The surface covered by this antibody Fv spans two helical stretches, several strands and adjoining loops of its target, a BrnT family toxin from the Terrabacteria group. It is rich in charged side chains, with hydrophobic ones scattered among them. All structures and effects on binding here were computed, not measured, from how a structure prediction model judged the interface.

Target sequence (possibly one domain of the protein): MVYTDIQQWRCLVYIESLEIDDHILDKIETKHGITFEEVEEACLSDRRHIRRSREGLYKLFSQTAAGRYVLVVLVYLGSGNWKVVTAREMTDMERRLYSKATGGE

Starting design: VH: EVQLVESGGGLVQPKGSLKLSCAASGFTFSYFLMNWVRQAPGKGLEWVARIYSKKKNYVTYYADSVKDRFTISRDDSQSMLYLQMNNLKTEDTAMYYCVRGGDDYWGQGTSVTVSS VL: DIQMTQSPASLSASVGETVTITCRASGNIGNDLAWFQQKQGKSPQLLVYNAAILMDGVPSRFSGSGSGTQYSLKINSLQPEDFGSYYCQHWDPSSLTFGGGTKLEIK

Predicted starting complex, target first:
């Protein structure tokens, strides 16, 4: 169970499962150099920051265990179940947003 | 800050050779596949070559138009990407861009002109 | 190999208008499609990835849509800074494929 502070909802956001289609898994590893293990680390990190994006998706900003700055795009499936749409490293702008949201680095 | 800085462009005669460089900073270069993309004056974007990270065994791919004439390579210890261009033709005249995997960062480009 | 057909090749529009640029892929590309903006004399900039996800910092008047073989970039309420060239792009493990581009000019 992982906690996050979102703008209108200071509720517990928990992740019971992360689902990823095989072709998305292959794409994020091949195109972006990110493994599913790194996605799991990012999503379960105490230092994650989640924003709801346009179109009803969630952008999860976080770091892997090795300290990589990653963005995971998620859709909520209900009952703590989430599906990974894509994942990549953060841009400079996203890292600045993340640092501000998590108390600065 | 992520930066990609290309260099090594210039004026060269047909059938000549030129080696382009791209210096990367502000990110862990060794994690990313890298591409070269070019743009002839007044024309659209054309992919040239790709090199994968060490984790993917540095596998390379080339556009048909440059295969067997161009060689992409990288030096992860110096965070450098290279493009060796041999047997240059006038149709190779273009701005050459270094592009990070994910295509989110492009350098400013280096100009290559192949002319007599 | 997948071919990308982008239309129109050029487009004249006035500030405040809404425009749509399209890309058709020769086969299913599974939302592995991006849109780029290029202003004269500058490097291309990524606007949209995964067909519909905007990069942070891109104005909300831009939107991407589509699936399978048909994709569109829509720009609502054109602003002076939106004029320039636009490219779609498909990524695959062995190549990148760009559409032919759309030059968006002020009327």
């Amino acid at each position: 169970m992982v906690y996050t502070d979102i703008q209108q909802w200071r509720c517990l956001v928990y992740i019971e499962s992360l689902e990823i289609d095989d072709h998305i898994l292959d794409k994020i590893e091949t195109k972006h150099g990110i493994t599913f293990e790194e996605v799991e680390e990012a999503c379960l990190s105490d230092r994650r920051h989640i924003r709801r994006s346009r179109e009803g998706l969630y952008k999860l900003f976080s770091q892997t265990a090795a300290g990589r700055y990653v963005l995971v795009v998620l859709v909520y499936l209900g009952s703590g179940n989430w599906k990974v749409v894509t994942a990549r490293e953060m841009t400079d702008m996203e890292r600045r947003l993340y640092s501000k949201a998590t108390g600065g680095e | 800050e992520v930066q990609l800085v290309e260099s090594g462009g210039g004026l060269v005669q047909p059938k000549g050779s030129l080696k382009l460089s791209c210096a990367a900073s502000g990110f862990t270069f060794s994690y990313f596949l890298m591409n070269w993309v070019r743009q002839a004056p007044g024309k659209g974007l054309e992919w040239v070559a790709r090199i994968y990270s060490k984790k993917k065994n540095y596998v390379t791919y080339y556009a048909d138009s440059v295969k067997d004439r161009f060689t992409i390579s990288r030096d992860d210890s110096q965070s450098m990407l290279y493009l060796q261009m041999n047997n240059l033709k006038t149709e190779d005249t273009a701005m050459y861009y270094c592009v990070r995997g994910g295509d989110d960062y492009w350098g400013q480009g280096t100009s290559v002109t192949v002319s007599s | 190999d997948i071919q990308m057909t982008q239309s129109p090749a050029s487009l004249s529009a006035s500030v405040g208008e809404t425009v749509t640029i399209t890309c058709r892929a020769s086969g299913n590309i599974g939302n592995d499609l991006a849109w780029f903006q290029q202003k004269q004399g500058k490097s291309p900039q990524l606007l949209v990835y995964n067909a519909a996800i905007l990069m942070d910092g891109v104005p909300s008047r831009f939107s991407g849509s589509g699936s399978g073989t048909q994709y569109s970039l829509k720009i609502n309420s054109l602003q002076p800074e939106d004029f320039g060239s636009y490219y779609c792009q498909h990524w695959d493990p062995s190549s990148l494929t760009f559409g032919g581009g759309t030059k968006l000019e002020i009327k």

Numbering runs sequentially along each chain, without an antibody scheme. Binder residues are marked VH or VL, and the others are the target's. Each trial was compared with the parent, the best design up to that point.

Trial 1 was VH Lys55→Leu + VL Asp56→Trp. The CDR-H2 lysine only grazed Thr35, while the CDR-L2 aspartate formed salt bridges with Arg51 and Lys59 and lay against the like-charged Glu94. The variant ranked far lower and could not be placed reliably on the target. Tryptophan may have been too bulky, but either mutation could have been responsible.

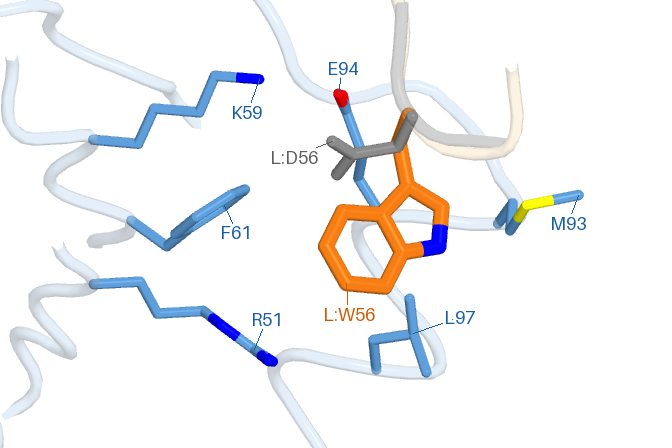
VL Asp56→Trp with target Arg51, Lys59, Met93, Glu94 and Leu97; the old side chain is gray, the new one orange and the target's residues blue. In every panel, a dashed line is a polar contact in that particular model; a bond that most other predictions lack is treated as absent in the text.

Trial 2 combined VH Arg100→Ser + VL Leu54→Lys. The CDR-H3 arginine brushed Met90, and the CDR-L2 leucine hydrogen-bonded to Lys59 through its backbone. Predicted affinity decreased sharply, and no trustworthy complex emerged. A lysine near Arg54 and Lys59 could have been repelled, though the loss of the arginine may have mattered as much.

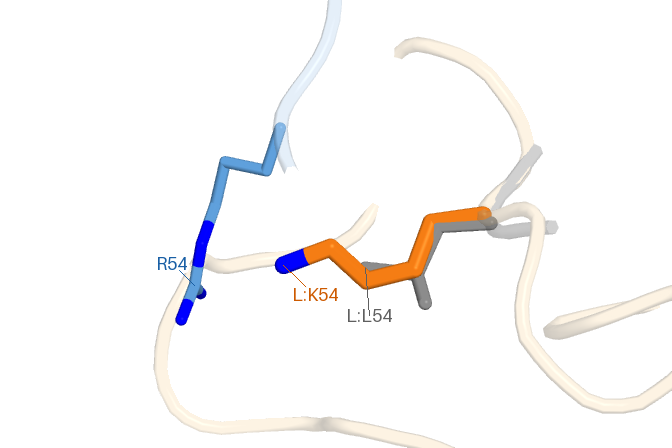
VL Leu54→Lys beside target Arg54.

Trial 3 tested VH Asp103→Ala, at a CDR-H3 residue in marginal contact with Lys31. This was a much poorer predicted binder, with an uncertain binding mode. So faint a contact hardly explains that; perhaps the acid complemented the lysine's charge or supported the loop.

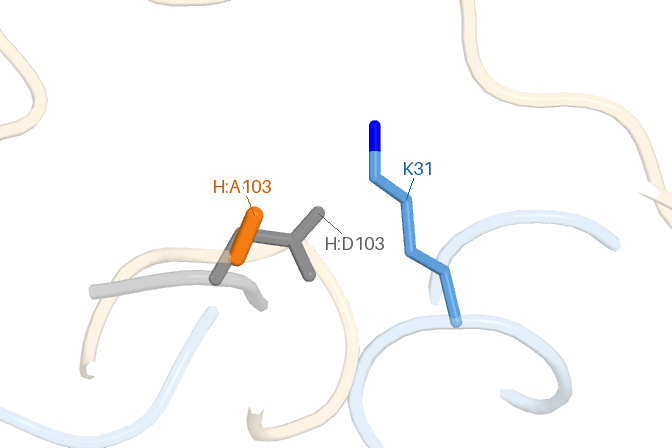
VH Asp103→Ala beside target Lys31.

Trial 4 was VH Tyr52→Leu + VL Leu54→Gln. The CDR-H2 tyrosine rested on Thr30, and the leucine made its backbone hydrogen bond to Lys59. The pair ranked higher and became the parent. Both new residues kept those contacts. Elsewhere, VH Leu33 reached Thr30, VL Trp91 reached Lys27, and VH Arg100 formed a salt bridge with Glu89. The Fv seems to have settled more closely, although neither mutation can be credited alone.

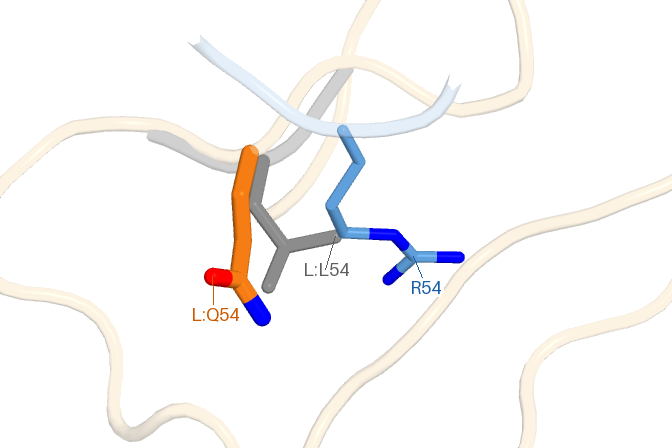
VL Leu54→Gln beside target Arg54.

Trial 5 made VL Asp32→Gln in CDR-L1. The aspartate, paired with Lys31 in the starting design, now lay against Lys27 and formed a salt bridge with it. The mutant ranked far lower, and the model found no convincing placement. A longer, neutral amide probably could not replace that charge pairing.

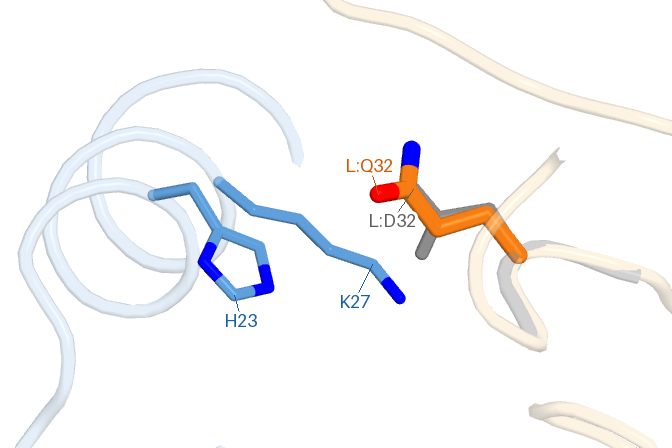
VL Asp32→Gln overlaid on the parent's pose, with target His23 and Lys27.

Trial 6, VH Arg100→Met, replaced the salt-bridge partner of Glu89. Predicted affinity decreased steeply. Methionine made no lasting contact with the target, and a new salt bridge from VH Lys55 to Glu29 did not compensate. The position apparently needed the positive charge as well as a long side chain.

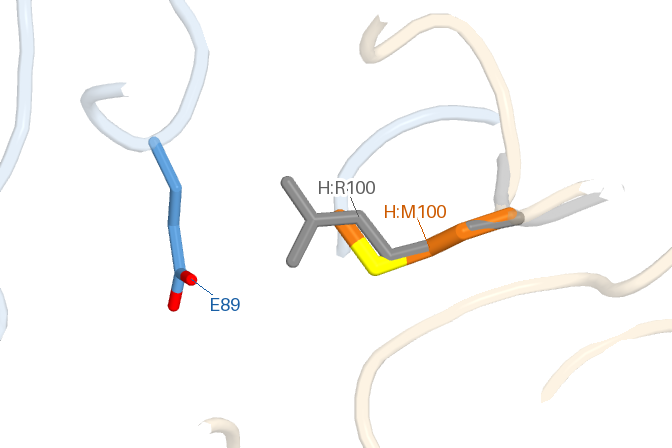
VH Arg100→Met beside target Glu89.

Trial 7 paired VH Gly102→Trp + VL Tyr49→Trp. The CDR-H3 glycine had no consistent target contact, whereas the framework tyrosine lay against Thr86 and Arg88 and hydrogen-bonded to the latter. The result was a far poorer predicted binder with no dependable docking. Either indole could have crowded the interface, and the tyrosine's hydroxyl was gone too.

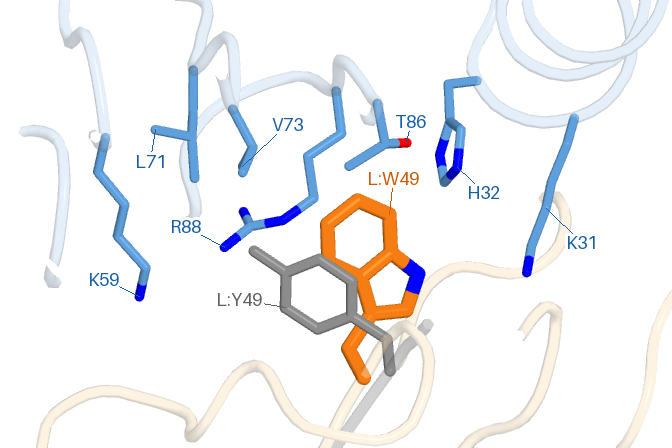
VL Tyr49→Trp overlaid on the parent's pose, with target Lys31, His32, Val73, Thr86 and Arg88.

Trial 8 was VH Phe32→Ser + VL Asp32→Asn. The CDR-H1 phenylalanine leaned on Glu89, and the aspartate paired with Lys27. This design ranked far lower, its position on the target unresolved. Giving up a hydrophobic surface and a charge together may have been too costly, but their shares could not be separated.

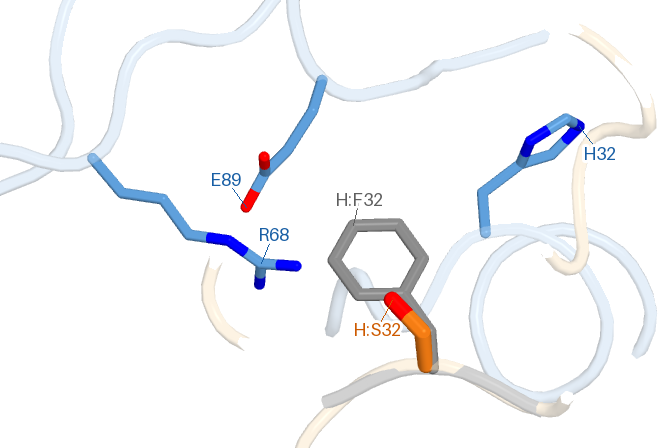
VH Phe32→Ser overlaid on the parent's pose, with target His32, Arg68 and Glu89.

Trial 9 introduced VL Asp56→Leu + VL Asp92→Ser. VL Asp56 still bridged to Arg51 and Lys59 while sitting close to Glu94; VL Asp92, in CDR-L3, had no persistent contact. Predicted affinity increased, and both mutations were carried forward. The leucine nestled against Met93, Glu94 and Leu97, the serine stayed clear of the target, and VH Glu1 gained a salt bridge with Arg96. Hydrophobic packing and relief of repulsion plausibly outweighed the lost salt bridges, though the serine may have contributed indirectly.

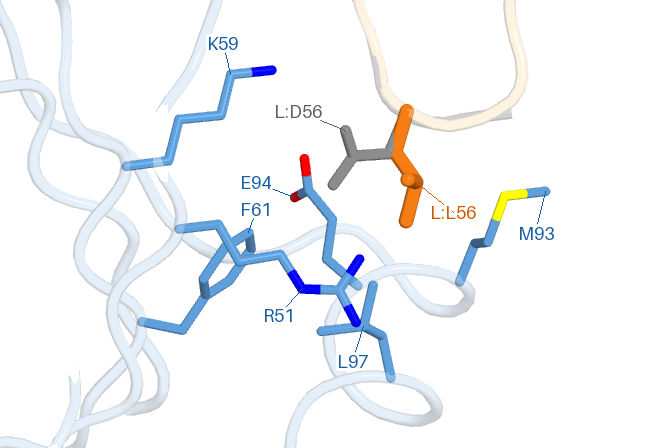
VL Asp56→Leu with target Arg51, Lys59, Met93, Glu94 and Leu97.

Trial 10 tried VH Leu33→Asp, where the CDR-H1 leucine sat against Thr30 and Lys31. The mutant was a much poorer predicted binder. Aspartate scarcely reached either residue, and the backbone hydrogen bond between VH Tyr31 and Gly33 disappeared, although VH Lys56 and VL Asn50 gained hydrogen bonds. Despite the neighboring lysine, this spot seemed to favor nonpolar packing over an opposite charge.

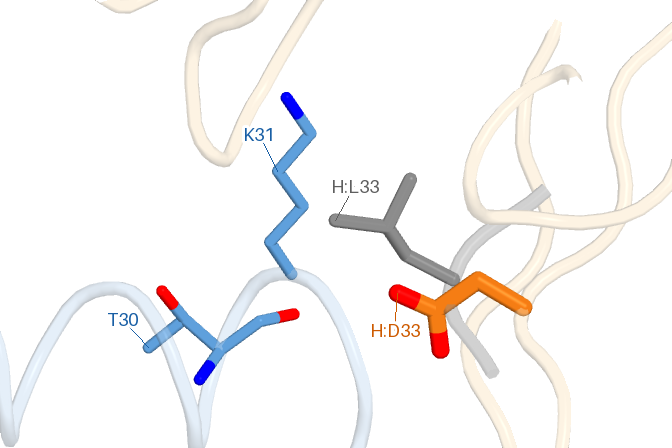
VH Leu33→Asp with target Thr30 and Lys31.

Trial 11 was VH Phe27→Glu + VL Tyr49→Phe. The CDR-H1 phenylalanine just skimmed Glu89, and the tyrosine lay against Arg88 and hydrogen-bonded to it. The variant ranked lower. The new phenylalanine contacted Val73, Thr86 and Arg88 without that hydrogen bond, and the glutamate found no stable partner. VH Thr28 gained a hydrogen bond to Glu89, but VH Glu1, Val2 and Tyr105 lost contacts with Arg96, Asp92 and Thr91, respectively. The missing hydroxyl or a disturbed VH edge could each account for the decline.

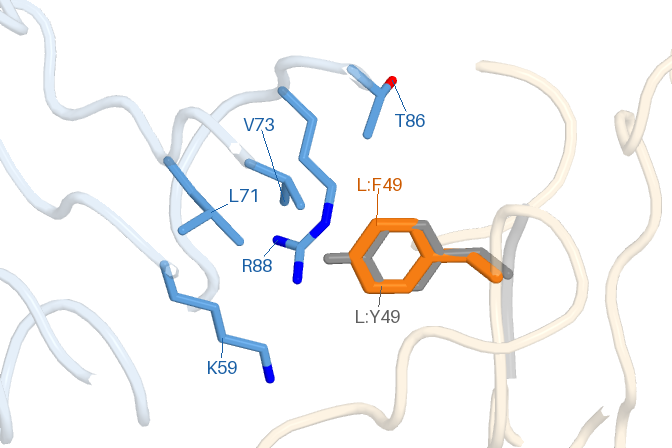
VL Tyr49→Phe with target Lys59, Leu71, Val73, Thr86 and Arg88.

Trial 12 made VH Gly101→Tyr, at a CDR-H3 glycine lightly touching Lys31. Predicted affinity decreased greatly, and no credible binding mode was found. There was probably no room for a ring so near the target helix, or the loop depended on glycine's backbone freedom.

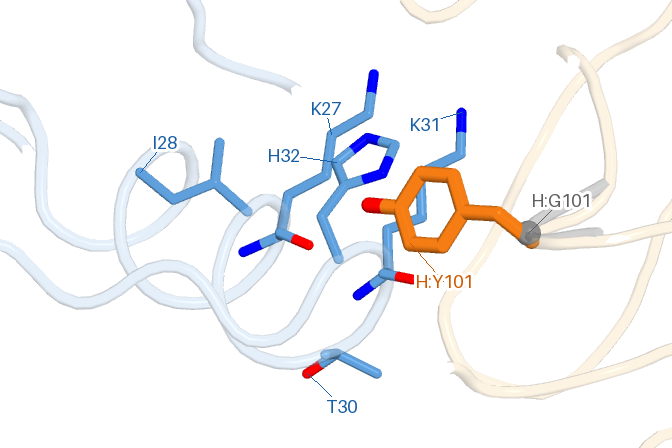
VH Gly101→Tyr overlaid on the parent's pose, with target Lys27, Ile28, Thr30, Lys31 and His32.

Trial 13 combined VH Phe32→Trp + VL Leu56→Ala. The phenylalanine contacted His32 and Glu89, and the leucine covered Met93, Glu94 and Leu97. The pair ranked far lower. Tryptophan kept the same partners, but alanine reached only Glu94. The VH Tyr31 bond to Gly33 and the VH Glu1 bridge to Arg96 were lost, while VH Lys56 gained a bridge to Glu29 and VH Gly102 a backbone bond to Lys31. Uncovering Met93 and Leu97 was a likely cost, and the larger ring may also have displaced CDR-H1.

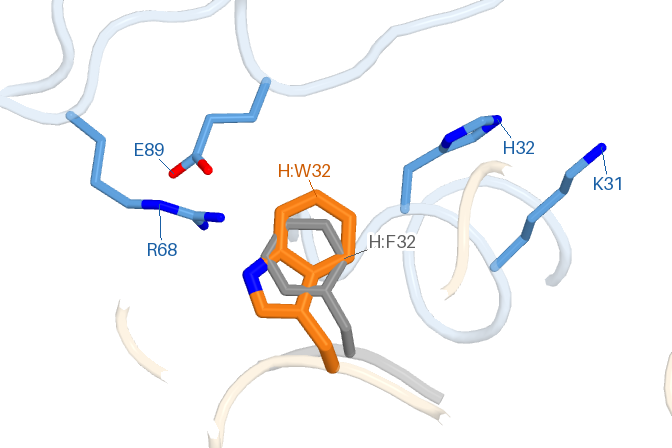
VH Phe32→Trp with target Lys31, His32, Arg68 and Glu89.

Trial 14 was VH Phe32→Leu, replacing the ring that met His32 and Glu89. It was a better predicted binder and became the parent. Leucine touched only His32, VH Val2 came against Asp92, and VH Asp103 lost a salt bridge it had by then formed with Lys31. These contacts do not clearly explain the gain; a medium-sized hydrophobe may simply have fitted better.

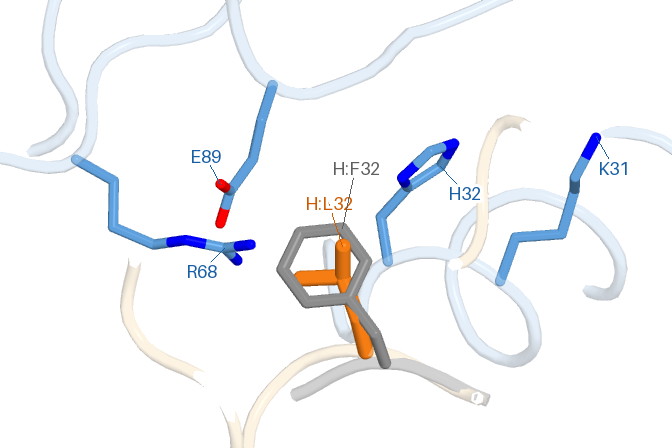
VH Phe32→Leu with target Lys31, His32, Arg68 and Glu89.

Trial 15 tested VH Leu33→Phe + VH Gly102→Leu. The leucine lay against Thr30 and Lys31, sharing a backbone hydrogen bond with the latter, and the glycine grazed Lys31 and His32. Predicted affinity decreased drastically, with no reliable model of the complex. Both mutations added bulk against the same helix, so crowding was a reasonable suspect, from either or both.

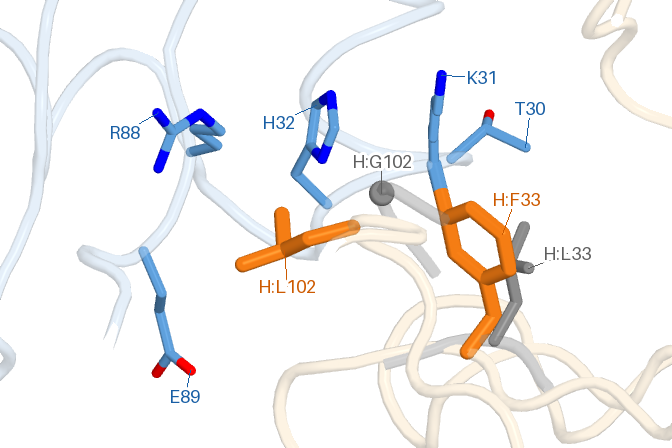
VH Leu33→Phe + VH Gly102→Leu with target Thr30, Lys31, His32, Arg88 and Glu89.

Trial 16 was VH Tyr31→Lys + VL Asp32→Asn. The tyrosine rested on Arg68 and made a backbone hydrogen bond with Gly33, while the aspartate bridged to Lys27. This variant ranked lower. The lysine formed a salt bridge with Glu38, but sat against the like-charged Arg68 and lost the Gly33 bond. The asparagine hydrogen-bonded to Lys27, as did VL Asn50. Repulsion, the weaker pairing with Lys27, or both probably outweighed the new bonds.

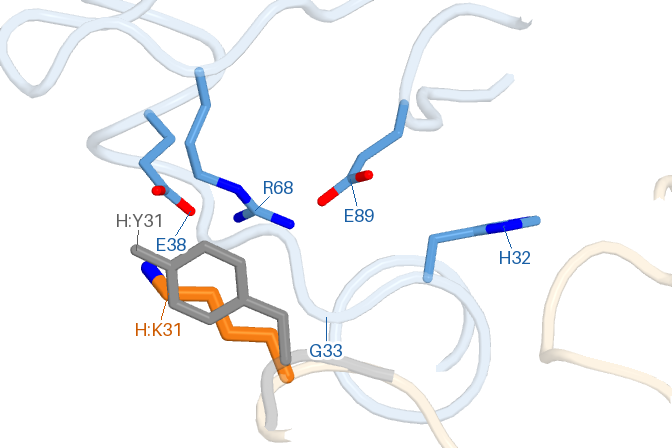
VH Tyr31→Lys with target His32, Gly33, Glu38, Arg68 and Glu89.

The best design overall came from trial 14 and carried VH Phe32→Leu + VH Tyr52→Leu + VL Leu54→Gln + VL Asp56→Leu + VL Asp92→Ser. It ranked far higher than the starting design, and its interface was predicted with confidence.

Final design: VH: EVQLVESGGGLVQPKGSLKLSCAASGFTFSYLLMNWVRQAPGKGLEWVARILSKKKNYVTYYADSVKDRFTISRDDSQSMLYLQMNNLKTEDTAMYYCVRGGDDYWGQGTSVTVSS VL: DIQMTQSPASLSASVGETVTITCRASGNIGNDLAWFQQKQGKSPQLLVYNAAIQMLGVPSRFSGSGSGTQYSLKINSLQPEDFGSYYCQHWSPSSLTFGGGTKLEIK

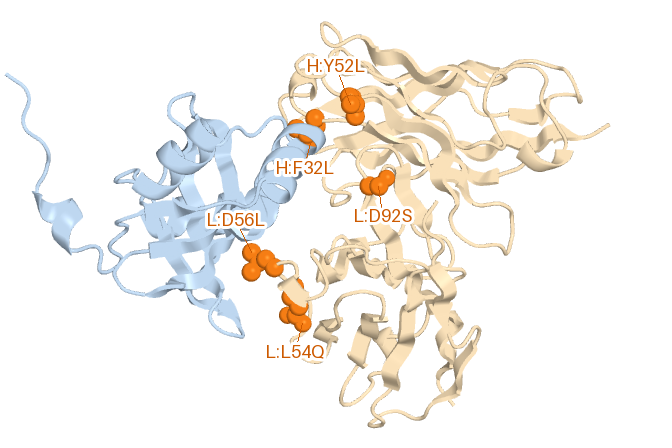
The whole final complex, with the target pale blue, the binder pale orange and side chains that differ from the start as orange spheres.

On this target, the predictions favor medium-sized hydrophobes at two places. Leucines at VH 32, 33 and 52 covered Thr30, Lys31 and His32, with VL Trp91 alongside. Another leucine at VL 56 covered Met93, Glu94 and Leu97, while VL Ile53 met Leu57 and Val73.

They also favor specific polar pairings: an acid at VL 32 for Lys27, arginine at VH 100 for Glu89, and aspartate at VH 103 near Lys31. Tyrosine at VL 49 for Arg88, tyrosine at VH 31 for Arg68 and neutral glutamine at VL 54 looked preferable too, although these were only changed alongside other mutations. VH Val2 and Tyr105 held the edge at Thr91 and Asp92 in the final model.

The predictions argue against neutralizing those charged partners, putting an acid at VH 33, or enlarging VH Gly101. With less certainty, they also disfavor bulk at VH 102, tryptophan at VH 32, VL 49 or VL 56, very small side chains at VH 32 or VL 56, and lysines beside the target's arginines.